# A nanobody against the helical face of tubulin-specific chaperone A

A phenylalanine stood out on the helical surface of tubulin-specific chaperone A from Fungi incertae sedis, the only aromatic residue in a site otherwise made of aliphatic, polar and charged side chains. A nanobody (VHH) of 123 residues was modelled against this site.

Target sequence: MPLSQLKIKTNVVKRIHKEHISYQKEAEQQQKRIDKLIADGADEADVRKQKEVLEETFQMIPDVKKRLAKAYQDLEAQVENGDNSDANELQEAQTTLSEISADV

Starting nanobody: DVQLVESGGGLVQPGGSLRLSCAASGFTSDIKSMSWFRQAPGKEREFIGAIVLIVNLPYYADSEKGRFTISRDNSKNTLYLQMNSLRPEDTAVYYCAASSGYLASRPSEFAYWGQGTLVTVSS

Here is the predicted structure of the unmutated complex.
Amino acid sequence: MPLSQLKIKTNVVKRIHKEHISYQKEAEQQQKRIDKLIADGADEADVRKQKEVLEETFQMIPDVKKRLAKAYQDLEAQVENGDNSDANELQEAQTTLSEISADV
Amino acid sequence: DVQLVESGGGLVQPGGSLRLSCAASGFTSDIKSMSWFRQAPGKEREFIGAIVLIVNLPYYADSEKGRFTISRDNSKNTLYLQMNSLRPEDTAVYYCAASSGYLASRPSEFAYWGQGTLVTVSS
Repeated sequence: MPLSQLKIKTNVVKRIHKEHISYQKEAEQQQKRIDKLIADGADEADVRKQKEVLEETFQMIPDVKKRLAKAYQDLEAQVENGDNSDANELQEAQTTLSEISADV
Repeated sequence: DVQLVESGGGLVQPGGSLRLSCAASGFTSDIKSMSWFRQAPGKEREFIGAIVLIVNLPYYADSEKGRFTISRDNSKNTLYLQMNSLRPEDTAVYYCAASSGYLASRPSEFAYWGQGTLVTVSS
């Protein structure tokens, strides 16, 4: 049996949210490396190169946030208007919406 | 203890300019961005823009038309909002806020808020 629309949309939201969290964690790790380079007295060029890497990570975050918002809205619509007969899938979808709502 | 204190609000004529300041103190290393919001009477808080502290990178709401500029004092945690070509619809309470997230833009992403400073644009 193919996956239900409710399950598909729940999985999409979860995947994009995890991607968003991963970019935040990557940015934190990159900032820690920059802070250590500065504390160790590293050359300005090395610090600048690492800041450029961090800026590339920042370019990915707006796109992920837009995709998450769209996926969230699609899941909301499915929950409210779709034919959702599986109670476990519906509870998972509602839990996902609740847990991610602060990040949308 | 994190504190944000806005200043520089007041009465200004249409077409005028005003610079707001936000003095920050007590920041921990987990604070990643500072921002400006505004709230007009009867409206929700509106994101204007923010700056990513580690790289001093400003970013703005999609609706921003280039009249406002965000900058930060390199030596202090002081955020500025330079507002030019002010219009009556810019009348609002302007808030400074801080977040532990990168590129935050929604109010729920900001844990720390100042008390606000009133800007009135009227002839």

Every structure and outcome here reflects a computed prediction of the interface, with no laboratory measurement behind it. Numbering runs sequentially along each chain and follows no antibody scheme.

That phenylalanine, target F58, lay against binder V52 and V55 from the CDR2 loop and Y102 and L103 from CDR3. Further along CDR3, binder E109 formed a salt bridge with target K65, while R106 and S108 reached the target's C-terminal end. A script chose the mutations, and each variant was made from and compared with the incumbent, the best design so far.

## The residues around target F58

Y102G, in CDR3, ranked far lower than the starting design. The tyrosine had lain across target Q24, A27, E28 and F58, with a hydrogen bond to Q31 and a backbone hydrogen bond to Q24. With glycine, the nanobody could not be placed reliably, probably because a broad packing surface had disappeared.

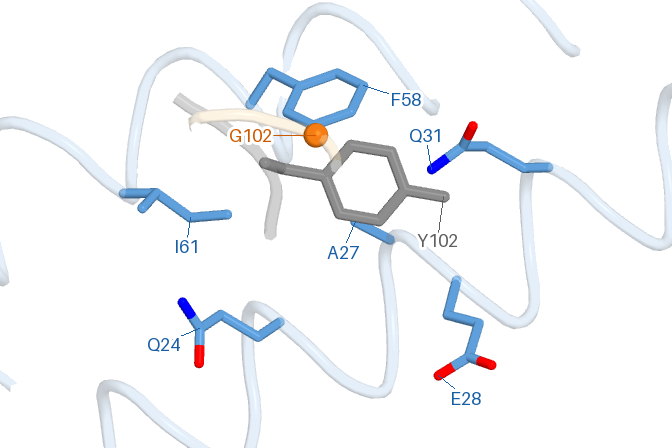
Y102G beside target Q24, A27, E28, Q31 and F58, with the old side chain gray, the new residue orange and target residues blue. Throughout, dashed lines are the polar contacts of just the one model drawn; the description keeps to bonds found in a majority of the models.

The CDR2 mutation V52T left the ranking about where it was and was not kept. Threonine, a polar near-match for valine in shape, still rested on target F58. The pose shifted, adding a salt bridge from binder K32 to target D35, rearranging CDR2 packing and breaking binder Y102's backbone bond to target Q24. Gains and losses may have cancelled.

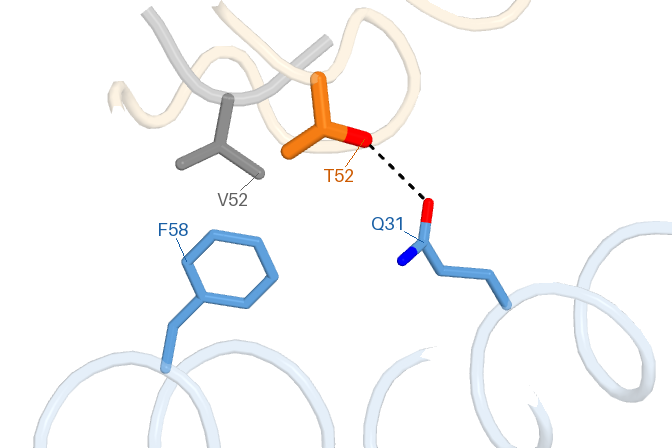
V52T with target Q31 and F58.

V55I, also in CDR2, was predicted to destabilize the complex. Valine had touched target K51, E55 and F58, whereas isoleucine met L54, E55 and F58 in a shifted pose. Binder I54 left target Q31 and L54 for I34, and the Q24 backbone bond again gave way as the D35 salt bridge appeared. The larger side chain may have displaced the loop, although a similar shift had cost V52T nothing evident.

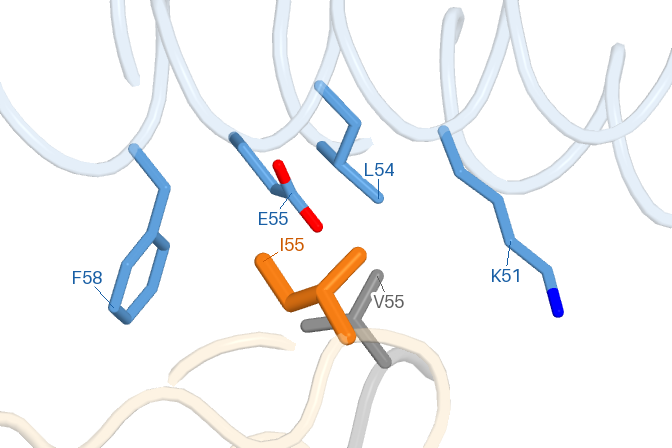
V55I with target K51, L54, E55 and F58.

## CDR3 at the target's C terminus and K65

R106I ranked higher and became the incumbent. Arginine had lain against target V104 and hydrogen-bonded to its backbone. Isoleucine gave up that bond but packed against both D103 and V104, and binder S105 gained a hydrogen bond to target K65. A compact nonpolar side chain plausibly seated this stretch of the loop better than a long, flexible, charged one.

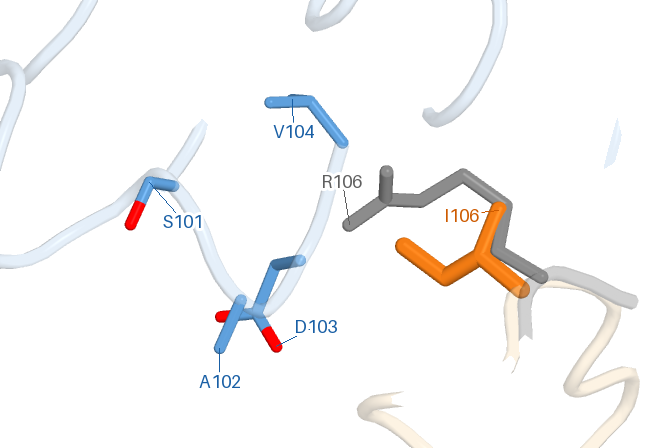
R106I with target S101, A102, D103 and V104.

On that background, S108M ranked worse. Serine had touched target A102 and hydrogen-bonded to its backbone, and methionine kept only the packing. The longer side chain found no new partner, which suggested that nothing repaid the lost bond.

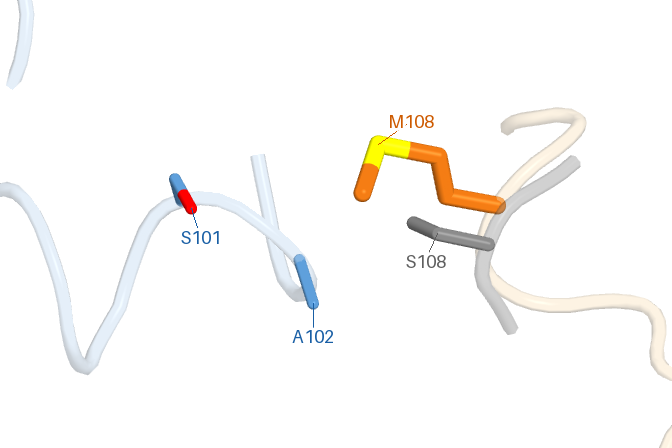
S108M with target S101 and A102.

S105A was predicted to destabilize the complex severely. Alanine lacked the hydroxyl with which serine could bond to target K65, and no dependable pose emerged. The lost bond was an obvious suspect, but this variant could not separate it from an effect on the loop's shape or solvation.

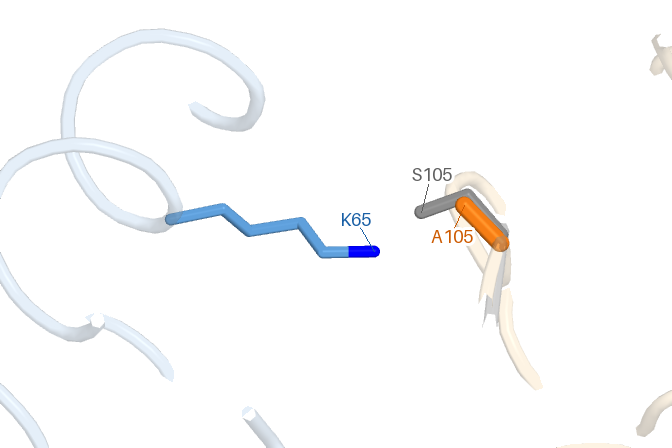
S105A, laid onto the earlier design's pose, with target K65.

## CDR2 and CDR3 across the target's helices

With I54P in CDR2, the design ranked far worse. Isoleucine had bridged target Q31 and L54, and the proline variant had no well-defined placement. Proline removes the branched side chain and constrains the backbone, and either change could have been responsible.

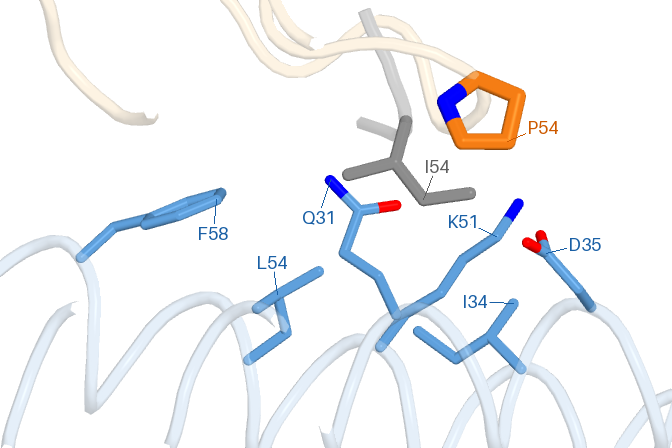
I54P with target Q31, I34, L54 and F58.

Y102F ranked about level with the incumbent, which stayed in place. Phenylalanine preserved the packing against target Q24, A27, E28 and F58 and the backbone bond to Q24, and it leaned on Q31 where tyrosine had made a hydrogen bond. The hydroxyl therefore appeared dispensable.

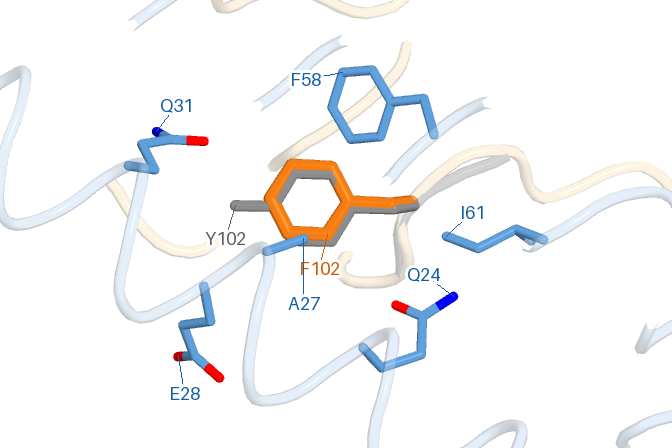
Y102F with target Q24, A27, E28, Q31 and F58.

At the same position, Y102M ranked far lower. The tyrosine's contacts from target Q24 across to F58 gave way to an uncertain pose. Hydrophobic character alone seemed insufficient, perhaps because a flexible chain could not reproduce the flat, rigid face of a ring.

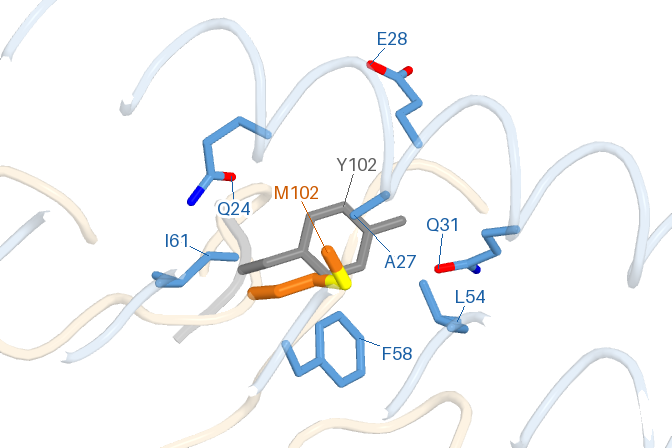
Y102M, laid onto the earlier design's pose, with target Q24, A27, E28, Q31 and F58.

Next door in CDR3, L103D was predicted to destabilize the complex greatly. Leucine had covered target F58, I61 and P62 and made a backbone hydrogen bond to K65. Aspartate lost these contacts and sat near the similarly charged target E28, in a shifted pose that also parted binder Y102 from target Q24. Lost nonpolar packing and charge repulsion probably outweighed the gains elsewhere, among them a salt bridge from binder K32 to target D35.

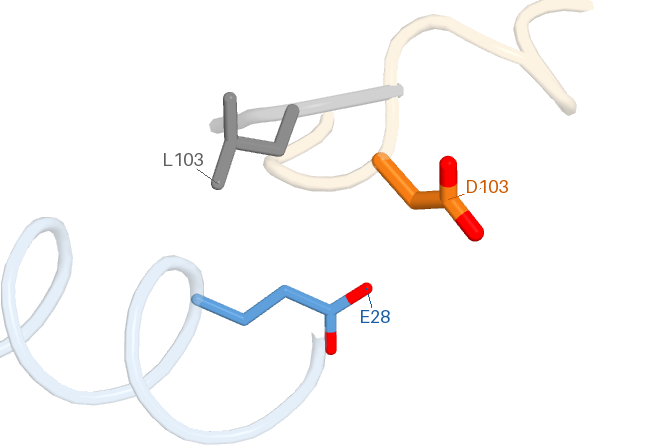
L103D with target E28, the old binder laid onto the new pose.

L103F ranked better and was carried forward, making R106I+L103F the incumbent. Phenylalanine kept leucine's partners, target F58, I61 and P62, along with the backbone bond to K65, and binder I54 now reached target F58 as well. The larger ring may have filled the nonpolar patch more completely and tightened the cluster around F58.

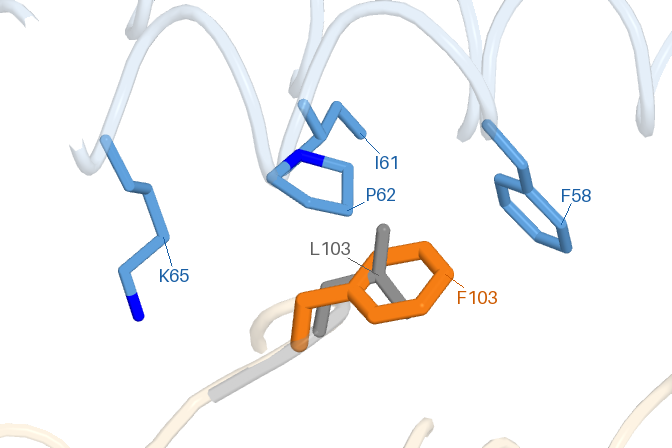
L103F with target F58, I61, P62 and K65.

Y102A ranked far below this new incumbent. Tyrosine had retained its earlier contacts and by now also hydrogen-bonded to the backbone of target A27, whereas the alanine variant could not be positioned with confidence. Like glycine and methionine, alanine seemed unable to stand in for the ring.

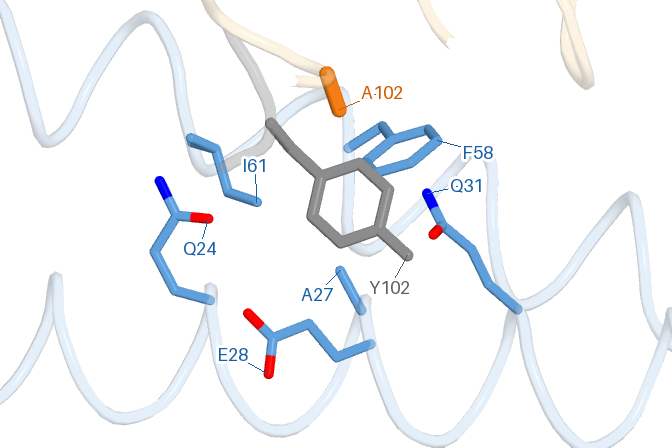
Y102A with target Q24, A27, E28, Q31 and F58.

## The polar rim

S29K, in CDR1, made no appreciable difference to the ranking and was set aside. Serine had only grazed target Q31 and D35, and lysine formed no lasting contact. An acidic residue nearby was evidently not enough to produce a salt bridge.

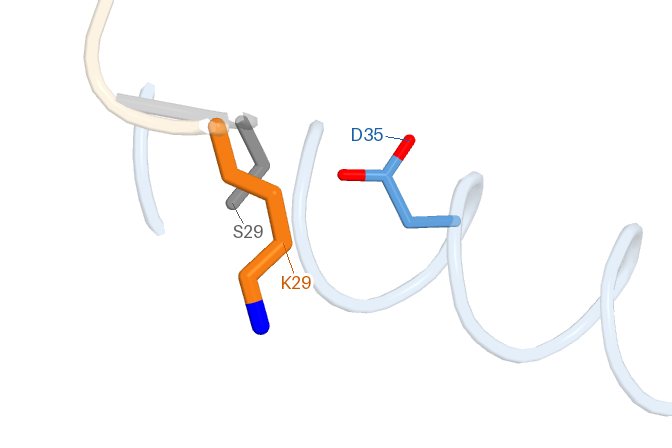
S29K with target D35.

Back in CDR3, S105Q ranked on a par with the incumbent and was not adopted. Serine's hydrogen bond to target K65 vanished, and glutamine found no consistent partner. That bond was thus not essential here, so the contacts did not explain the large drop with alanine. The loop may have preferred a polar residue, although the comparison was imperfect because only the glutamine variant carried L103F.

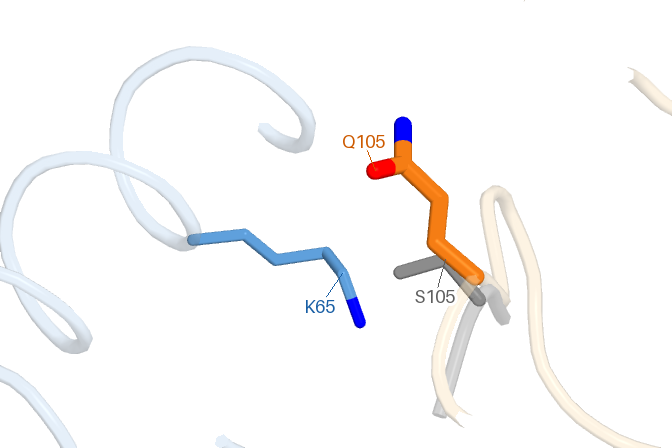
S105Q with target K65.

## The residues around target Q31

Y102F, now made alongside F103, again left the ranking essentially unchanged, and tyrosine stayed. The hydrogen bonds to target Q31 and the A27 backbone were lost, while the ring kept its packing, rested against Q31 and retained the backbone bond to Q24. Agreement on both backgrounds strengthened the inference that the ring mattered more than its hydroxyl.

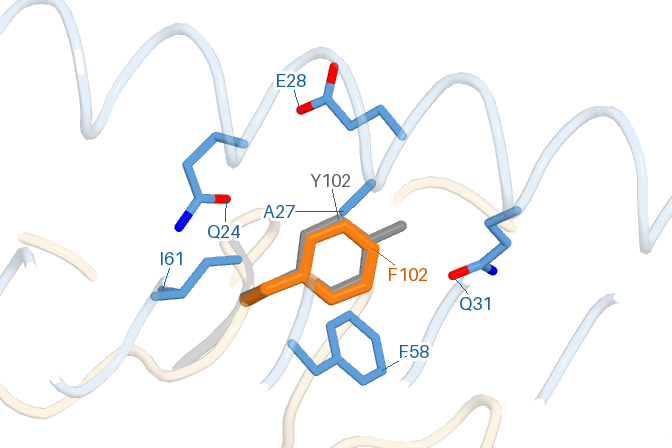
Y102F with target Q24, A27, E28, Q31 and F58.

The CDR1 mutation K32I was predicted to destabilize the complex sharply. In the incumbent, lysine had simply packed against target Q31, and isoleucine left no trustworthy pose. So modest a contact did not explain so large an effect, and the salt bridge to target D35 had appeared only in shifted poses. Lysine's reach, its charge or its influence on the loop might have mattered.

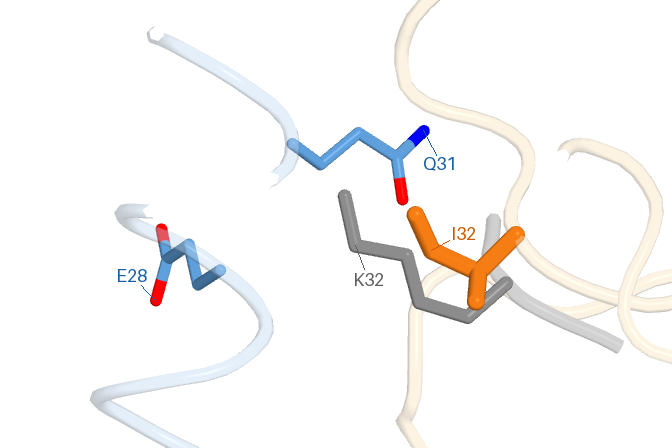
K32I with target E28 and Q31.

I54K ranked far worse than the incumbent. This CDR2 isoleucine had nestled among target Q31, L54 and F58, and with lysine the nanobody found no convincing placement. Burying a charge there would be expected to be costly. Together with the proline result, this suggested a need for nonpolar bulk on an unstrained backbone.

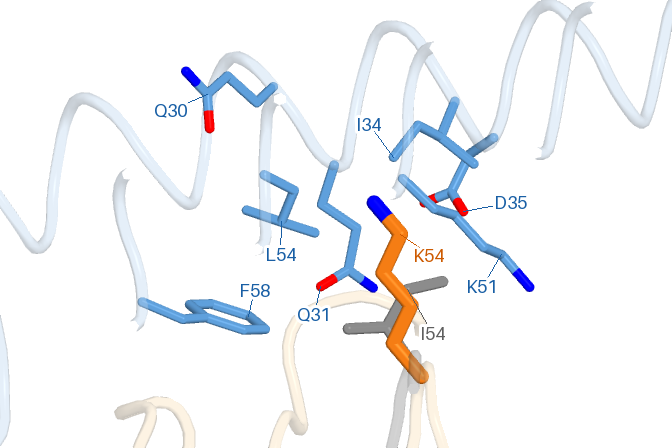
I54K, laid onto the earlier design's pose, with target Q31, K51, L54 and F58.

## The interface as a whole

The best design was R106I+L103F, which ranked far higher than the start and had a confidently predicted interface.

Final nanobody: DVQLVESGGGLVQPGGSLRLSCAASGFTSDIKSMSWFRQAPGKEREFIGAIVLIVNLPYYADSEKGRFTISRDNSKNTLYLQMNSLRPEDTAVYYCAASSGYFASIPSEFAYWGQGTLVTVSS

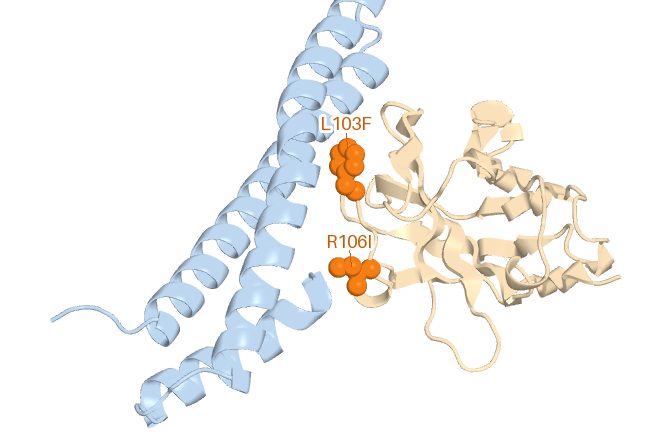
The whole final complex, with the target pale blue, the binder pale orange and the side chains changed by R106I+L103F as orange spheres.

The predictions favored a binder that surrounded target F58 with closely fitted, largely nonpolar side chains. Binder position 102 needed an aromatic ring, with tyrosine and phenylalanine about equal, and position 103 did best with phenylalanine against target F58, I61 and P62. In CDR2, isoleucine was favored at 54 and valine at 55, while 52 accepted valine or threonine.

Around this core, the predictions preferred isoleucine to arginine at binder position 106, serine to methionine at 108 and lysine to isoleucine at 32. Position 105 accepted polar serine or glutamine, and 29 was indifferent to lysine. Binder E109 kept its salt bridge to target K65 but also lay near the acidic D103, and its contribution went untested.

The changes to avoid, by these predictions, were removing the ring at 102, placing a charge at 54 or 103, introducing proline at 54, alanine at 105 or isoleucine at 32, and enlarging the side chain at 55 or 108.